The site on the archaeal ribonuclease VapC posed a problem of mixed chemistry: charged and amide side chains lay among exposed loop backbone, a proline and several leucines. A binder had to cover the nonpolar parts while making up for the water it displaced from the polar ones. All structures and outcomes here were computed rather than measured, and real binding may differ.

Target sequence: MIIDSNFLIDILNNDSNAVKKLEELKERKEPLLLAPGVLYELYSGTESEKEITRIENELNQAELTPAIEKEAARIRKKLTAEGKPISSIDYLIAGTARHLNEKILTRDEHFKRIEELKVEEF

Starting minibinder, 83 residues: PSVDEFMALINAASTEEEVVSVIERILAEHGEELTENSRYMLEALIVRLQSGELTVEFVKHQVRAVLRNLRRLLRQAEEAANQ

Computed backbone of the complex, before any changes:
């Protein structure tokens, strides 16, 4: 499962929906993977660096590879041609999930428009 | 075996069976020192490798990432014990 920064922020703020989803993922032993750029978004925000470092130590990270960059670029070209651009970080997240054949856990509807991308909502 | 010894073992592994054997040994020897997420990752890698969903090279990359994280955690624990 590829996770975005919003899920982690909601966990840190004790959001009931995010906490319930985390419990569900633990019960089914779902491995959680940080996409490239998610730590950048967390450290750029207002959350405690101590708490972000704890998350960084507890979760595994996907490495940004040339193959993932190519996948993200293909997604960007397609969405830009359709007039539906998303953020640069979201292209990297989507490219990571699609390259690794992983689901994305997200609240963002725009991931659903990406072909061959598995989405789980929280 | 130490984390560095497991790093050498995974680097030398070339077949699905060798990679699975290394993962199983990591779980057996370092299971209590791994995070819950790392244990779930290693278990999923075995299943997905054996099903043909993942390649040997991709699984080796993920195992190295787990070992780097474990080495970092063990160093943190050692530093905490020395303070």
């Amino acid at each position: 499962m590829i996770i975005d920064s919003n899920f982690l922020i909601d966990i840190l703020n004790n959001d009931s929906n995010a906490v319930k989803k985390l419990e569900e993922l633990k019960e089914r032993k779902e491995p959680l993977l940080l996409a490239p750029g998610v730590l950048y978004e967390l450290y750029s925000g207002t959350e405690s660096e101590k708490e972000i470092t704890r998350i960084e130590n507890e979760l595994n990270q996907a490495e940004l590879t040339p193959a993932i960059e190519k996948e993200a670029a293909r997604i960007r070209k397609k969405l830009t041609a359709e007039g539906k651009p998303i953020s640069s970080i979201d292209y990297l997240i989507a490219g990571t999930a699609r390259h690794l054949n992983e689901k994305i856990l997200t609240r963002d509807e725009h991931f659903k428009r990406i072909e061959e991308l598995k989405v789980e909502e929280f | 075996p130490s984390v560095d010894e497991f790093m050498a073992l995974i680097n030398a592994a070339s077949t699905e069976e060798e990679v699975v054997s290394v993962i199983e040994r990591i779980l057996a020897e370092h299971g209590e020192e791994l995070t819950e997420n790392s244990r779930y990752m290693l278990e999923a890698l075995i299943v997905r490798l054996q099903s043909g969903e993942l390649t040997v090279e991709f699984v080796k990359h993920q195992v190295r990432a787990v070992l780097r994280n474990l080495r970092r955690l063990l160093r943190q624990a050692e530093e905490a014990a020395n303070q």

Round 1 made two swaps in the binder's third helix, Y to W at position 40 and M to Q at position 41. Y40 had rested against target K29 and P31, and M41 against P31 and L33. The pair scored above the start and became the current lead. W40 also reached target K26, while Q41 kept only P31. The larger ring plausibly covered more of the lysines' hydrocarbon stems, though neither swap was tested alone.

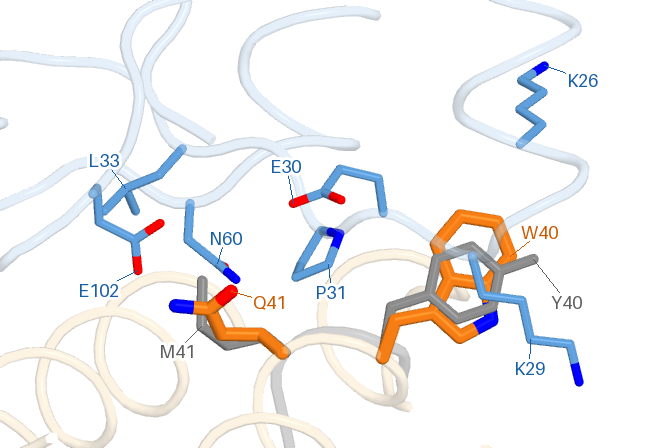
Y to W at position 40 and M to Q at position 41 near target K26, K29, P31 and L33, with old side chains gray, new ones orange and target residues blue. In every panel, a dashed line is a polar contact in that particular model; the discussion ignores those that don't recur across predictions.

Round 2 tried N to D at position 37 and A to S at position 44. N37 had hydrogen-bonded to the target's L32 backbone and nestled among P31, L32 and L59, while A44 had grazed P31. Predicted binding was greatly reduced. The binder shifted, with S44 bonding to the target's K29 backbone and D37 finding no stable partner. Aspartate lacks asparagine's side-chain hydrogen-bond donor, which may have released this anchor.

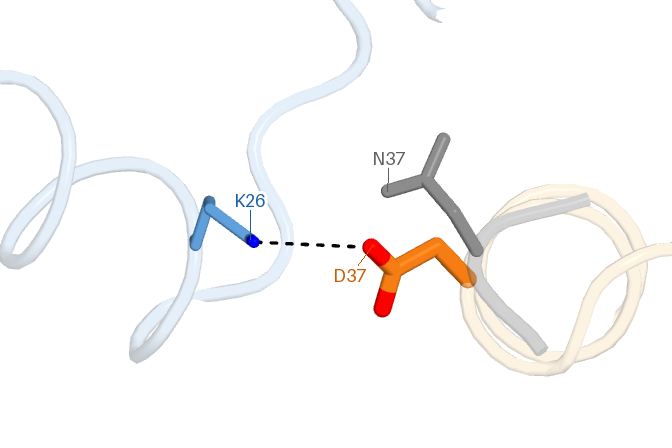
N to D at position 37 near target K26, with the old binder overlaid on the new pose.

In round 3, the fourth helix received R to Y at position 68 and N to Q at position 69. R68 had formed a salt bridge with target E63 and bonded to the Q61 backbone; N69 had bonded to target N60 and the N57 backbone. The variant scored far below the current lead. It could not be placed reliably on the target, so disruption of that polar network was only a possible explanation.

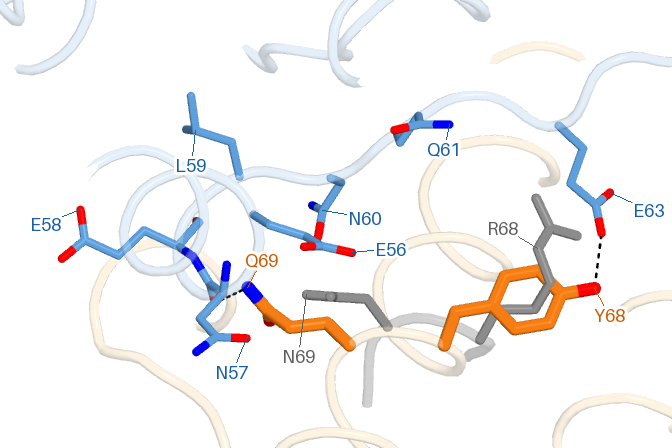
R to Y at position 68 and N to Q at position 69 beside target N57, N60, Q61 and E63.

Round 4 combined R to A at position 72 with L to G at position 73. R72 had bonded to target N57 and the E56 backbone, and L73 had leaned on N57. These swaps were predicted to be very harmful. Neither small residue held a contact, and the binder moved, losing its bonds to the target's L32 and E58 backbones. Lost reach probably mattered, and glycine may also have loosened the helix.

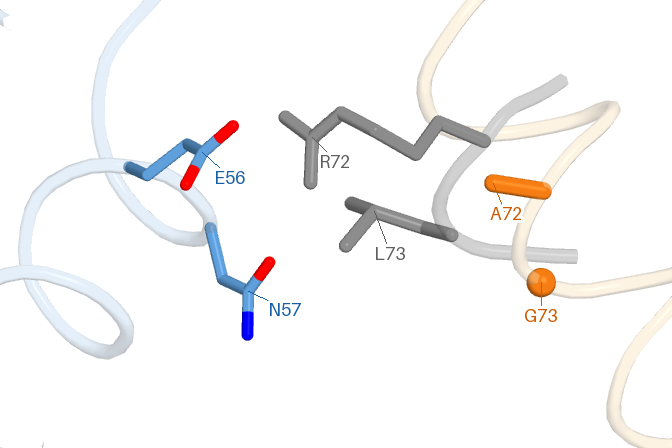
R to A at position 72 and L to G at position 73 opposite target E56 and N57.

Round 5 brought W to Y at position 40 and R to K at position 48. W40 had covered target K26, K29 and P31, while R48 had paired with target E102 and bonded to the N101 backbone. The result was expected to be a weaker binder. Y40 no longer reached K26, and K48 kept the salt bridge without the backbone bond. Either the smaller ring or the loss of arginine's branched donor group could have been responsible.

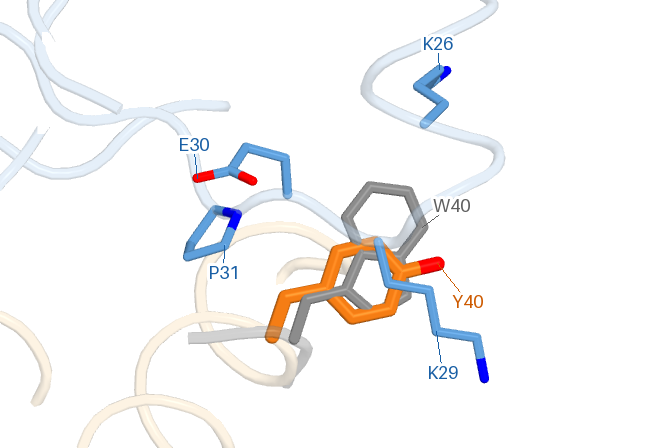
W to Y at position 40 against target K26, K29, E30 and P31.

The swaps in round 6 were R to T at position 48 and F to Y at position 58. R48 had linked target N101 and E102, and binder F58 had touched target H99. Together they were predicted to impair binding. Y58 bonded to the target's M1 backbone and met L100 and E102, but T48 had no lasting contact, and binder N37 let go of target L32. The tyrosine's gains apparently did not cover these losses.

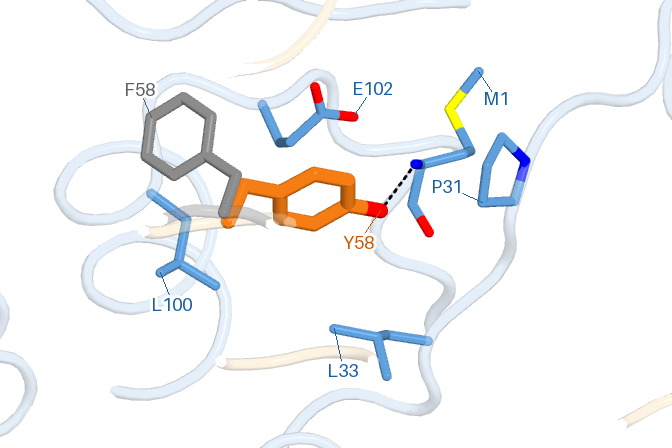
F to Y at position 58 near target M1, L100 and E102, with the old binder overlaid on the new pose.

Round 7 paired Q to H at position 41 with R to V at position 68. Q41 had lain against target P31, and R68 had engaged target Q61 and E63. This design scored well below the current lead, a large drop. H41 added contact with target L33, whereas V68 made no steady contact. Losing the salt bridge and backbone bond was a likely cost, although the histidine could have contributed.

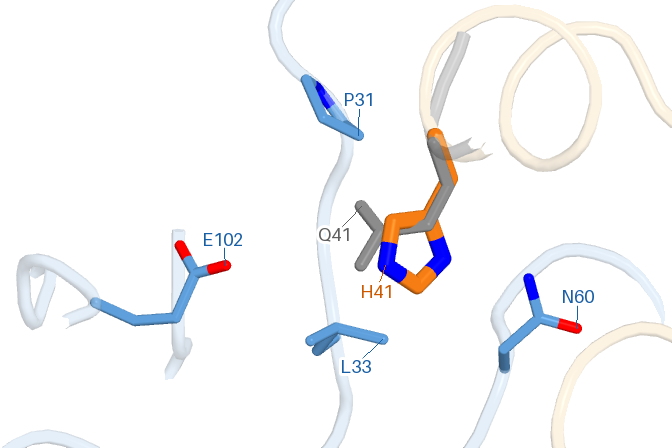
Q to H at position 41 among target P31, L33, N60 and E102.

Round 8 introduced L to W at position 54, in a binder loop, and R to Y at position 68. L54 had only brushed target L100 and N101, while R68 had held target Q61 and E63. Predicted binding was reduced. W54 settled against target L100 and E102 and bonded to the L100 backbone, but Y68 was left unengaged. Extra aromatic packing seemed insufficient to replace the charge pair.

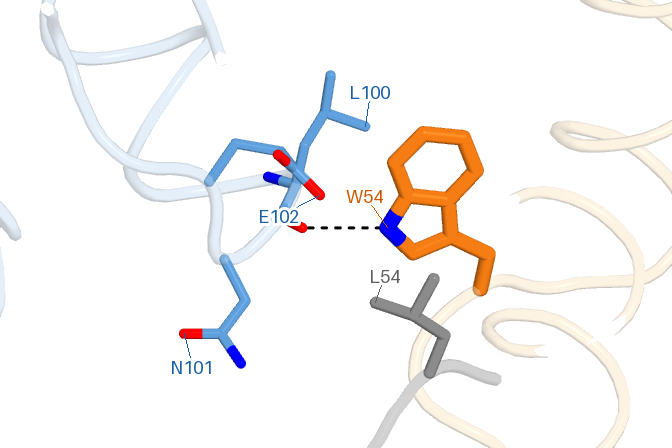
L to W at position 54 beside target L100, N101 and E102.

In round 9 came Q to Y at position 41 and V to H at position 66. Q41 had touched target P31, and V66 had skimmed N60. The combination was predicted to be harmful. Y41 covered target P31 and L33, and H66 bonded to N60, while binder N69 lost its bond to the target's N57 backbone. The bulkier residues may have disturbed their neighbours, but the contacts gave no clear cause.

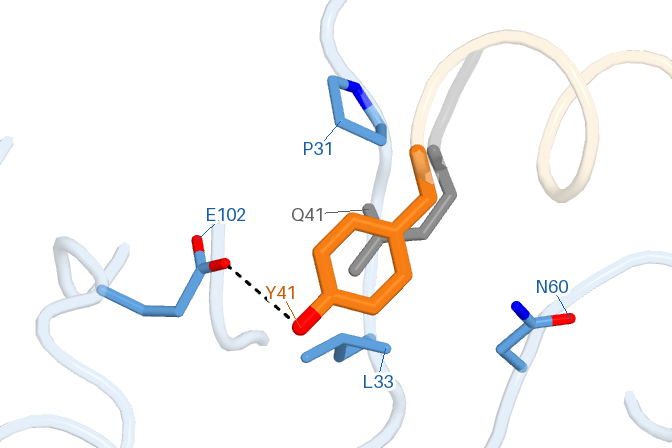
Q to Y at position 41 with target P31, L33, N60 and E102.

Round 10 tested N to Q at position 37 and Q to M at position 41. Both old residues had touched target P31, and N37 had also met L59 and bonded to the L32 backbone. A much weaker binder was expected from this pair. M41 stayed on P31, but the pose changed and Q37 merely grazed target E58. One extra methylene may have carried the amide past its backbone partner.

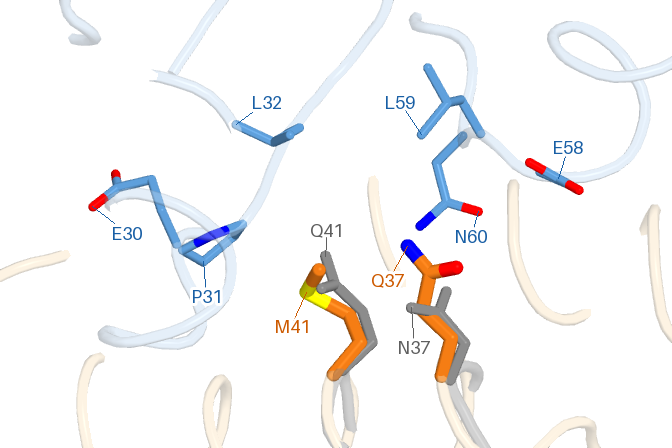
N to Q at position 37 and Q to M at position 41 near target P31, L32 and E58, with the old binder overlaid on the new pose.

Round 11 used N to H at position 37 and Q to I at position 41, again replacing the residues that met target P31, L32 and L59. It scored below the current lead. In a displaced pose, H37 touched target L59 and bonded to the E58 backbone, while I41 scarcely reached N60. Binder T35 and S38 lost their hydrogen bonds, suggesting that the new pair could not preserve the local fit.

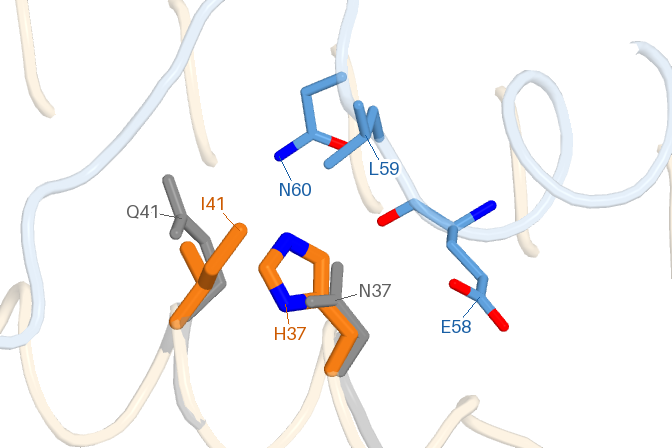
N to H at position 37 and Q to I at position 41 near target E58, L59 and N60, with the old binder overlaid on the new pose.

Round 12 joined Q to M at position 41 with R to K at position 72. Q41 had sat on target P31, and R72 had bonded to target E56 and N57. The swaps were predicted to impair binding. M41 retained P31, but K72 made only glancing contact with N57, and binder R48 lost its bond to target N101. Those missing hydrogen bonds may have accounted for the decline in this combination.

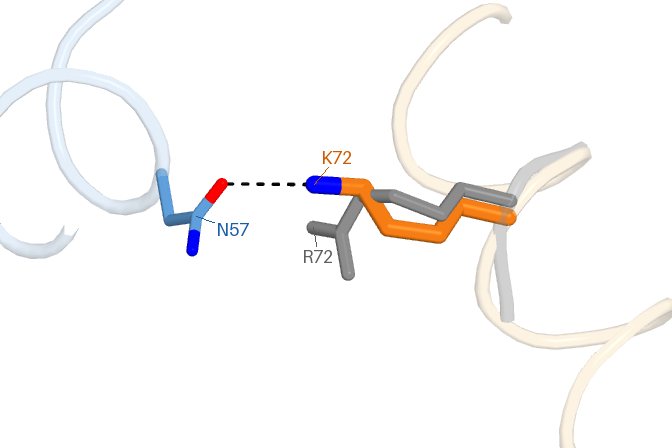
R to K at position 72 next to target N57.

For round 13, the swaps were W to F at position 40 and Q to M at position 41. W40 had spanned target K26, K29 and P31, sharing the proline with Q41. Predicted binding was essentially unchanged, and the current lead stayed. F40 lay along target K29, E30 and P31, M41 reached P31, L33 and N60, and binder E36 formed a salt bridge with target K26. These contacts perhaps offset the smaller ring.

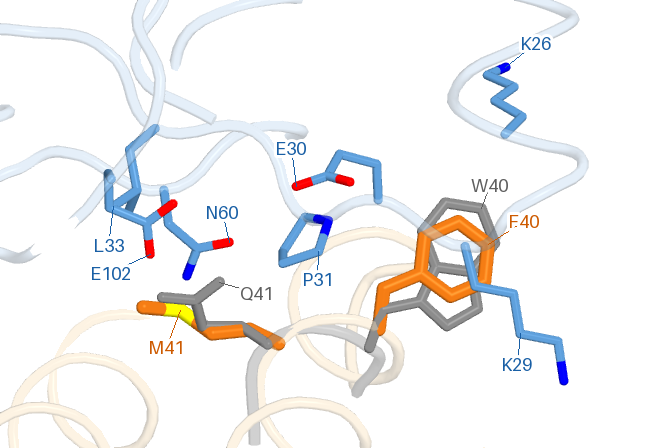
W to F at position 40 and Q to M at position 41 amid target K26, K29, E30, P31, L33 and N60.

Round 14 made the swaps S to E at position 38 and A to V at position 65. S38 had hydrogen-bonded to target N60, and A65 had sat at the fringe of target N60 and Q61. The design scored far below the current lead. No trustworthy pose emerged, leaving its contacts unknown. Both side chains had grown, so crowding around N60 was one plausible cause.

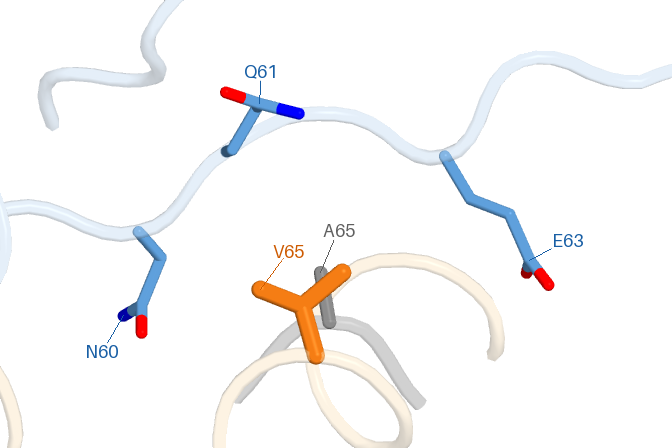
A to V at position 65 facing target N60, Q61 and E63.

Round 15 involved N to W at position 37 and Q to Y at position 76. N37 had bonded to the target's L32 backbone beside P31 and L59, and Q76 had lightly touched target N57. This variant was expected to bind more weakly. W37 spread over target L22, K26, L32 and L59 without the backbone bond, and Y76 remained marginal. Broader nonpolar contact appeared to be a poor substitute for a well-placed amide.

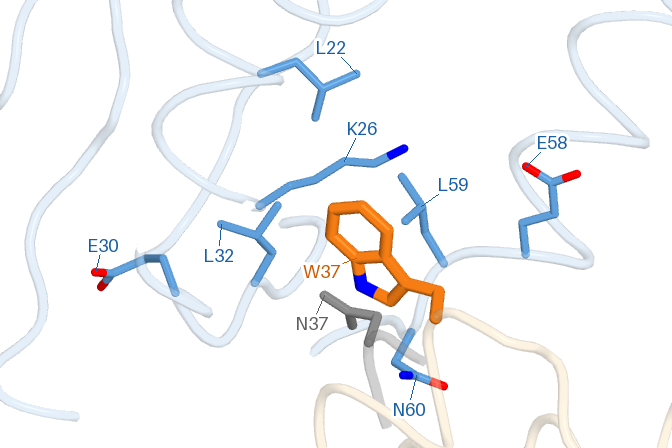
N to W at position 37 among target L22, K26, L32 and L59.

Round 16 coupled E to Y at position 53 with H to T at position 61. E53 had just reached target N101 and K118; binder H61 had contacted target E63 and L100 and bonded to the E63 backbone. Predicted binding fell. Y53 rested on N101, while T61 touched only E63, with no hydrogen bond. Threonine was probably too short to bridge the two target segments.

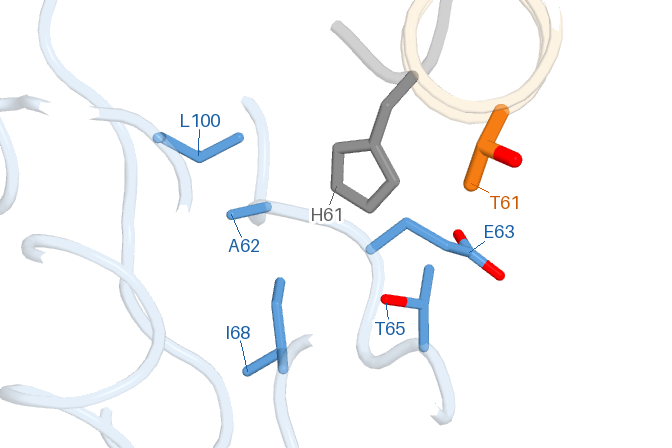
H to T at position 61 near target A62, E63 and L100.

Round 17 applied F to Q at position 58 and R to K at position 72. Binder F58 had lain against target H99, and R72 had bonded to target N57 and the E56 backbone. Predicted binding was greatly improved, and this design became the current lead, retaining W40 and Q41. Q58 bonded to the target's H99 backbone and touched L100, while K72 kept both of arginine's hydrogen-bond partners. Elsewhere, binder Q41 gained a bond to target N60, and binder Q62 met target L33. Glutamine may have helped by satisfying a backbone group that phenylalanine could not, but its share could not be separated from lysine's.

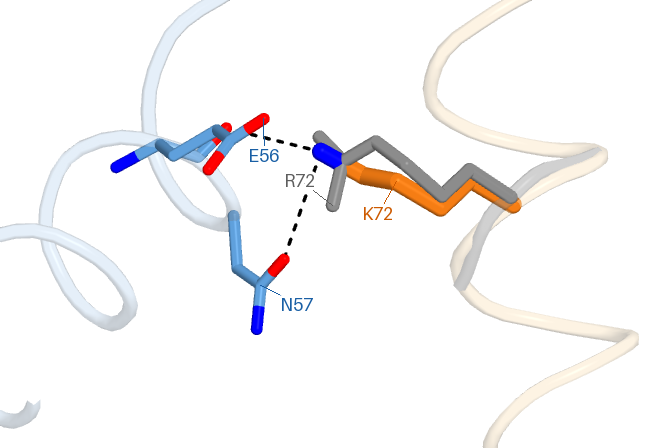
R to K at position 72 alongside target E56 and N57.

Round 18 changed Q to H at position 58 and H to K at position 61. Q58 had engaged target H99 and L100, and H61 had contacted target A62, E63 and L100, bonding to the E63 backbone. The pair scored below the current lead. Both new residues touched L100, and K61 bonded to H99, but the two original backbone bonds were gone. Their loss likely outweighed the replacement.

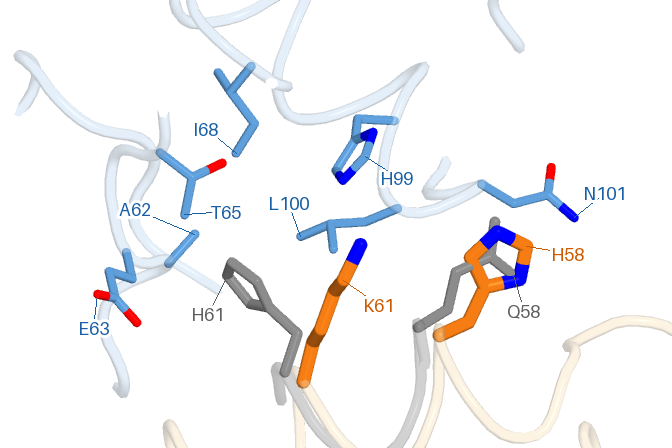
Q to H at position 58 and H to K at position 61 near target A62, E63, H99 and L100.

Round 19 put H to K at position 61 together with A to V at position 65. H61 had bridged target A62, E63 and L100, while A65 had made faint contact with target N60 and Q61. The swaps were predicted to be strongly harmful. K61 bonded to target H99 but gave up the histidine's contacts, and V65 pressed against N60. The lost bridge and added bulk may both have mattered; valine at this position was never tried alone.

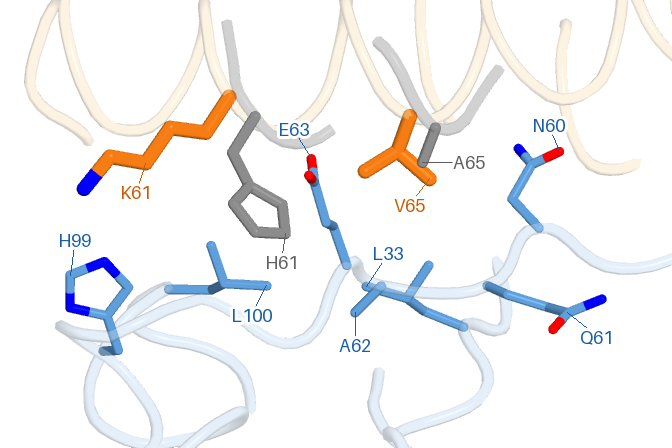
H to K at position 61 and A to V at position 65 near target N60, E63, H99 and L100.

The best design overall came from round 17 and scored far above the start. It carried Y to W at position 40, M to Q at position 41, F to Q at position 58 and R to K at position 72, and its interface was predicted with confidence.

Final sequence: PSVDEFMALINAASTEEEVVSVIERILAEHGEELTENSRWQLEALIVRLQSGELTVEQVKHQVRAVLRNLRKLLRQAEEAANQ

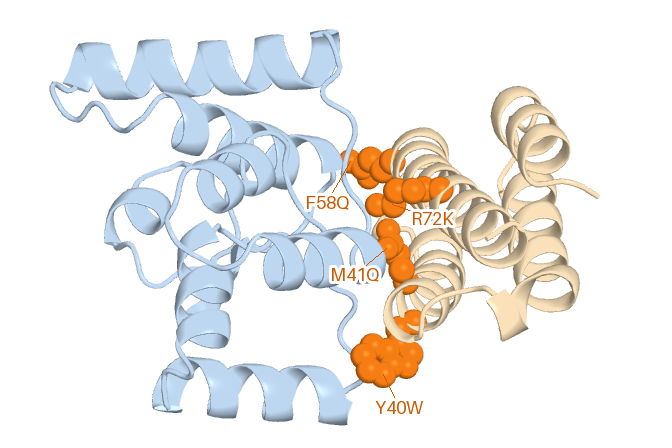
The whole final complex, with the target pale blue, the binder pale orange and the side chains that differ from the start as orange spheres.

Above all, the predictions favored polar side chains of the right length to hydrogen-bond with the target's exposed backbone. On the binder's third helix, N37 met target L32, and R48 met target N101 while pairing with E102. On the fourth, binder Q58, H61, R68, N69 and K72 reached the backbones of target H99, E63, Q61, N57 and E56 respectively, with R68 also balancing the charge of E63. Binder position 40 suited an aromatic ring by target K29, either tryptophan with Q41 or phenylalanine with M41. Position 72 suited a long basic residue, though lysine's result depended on the accompanying swap.

The predictions disfavored designs that replaced binder N37, R48, H61 or R68, cut down positions 72 and 73 together, or enlarged S38, A65 or V66 near target N60. Because swaps came in pairs, each individual preference remained an inference. The recurring pattern was that added aromatic contact did not rescue predicted binding when a backbone bond or salt bridge was given up for it.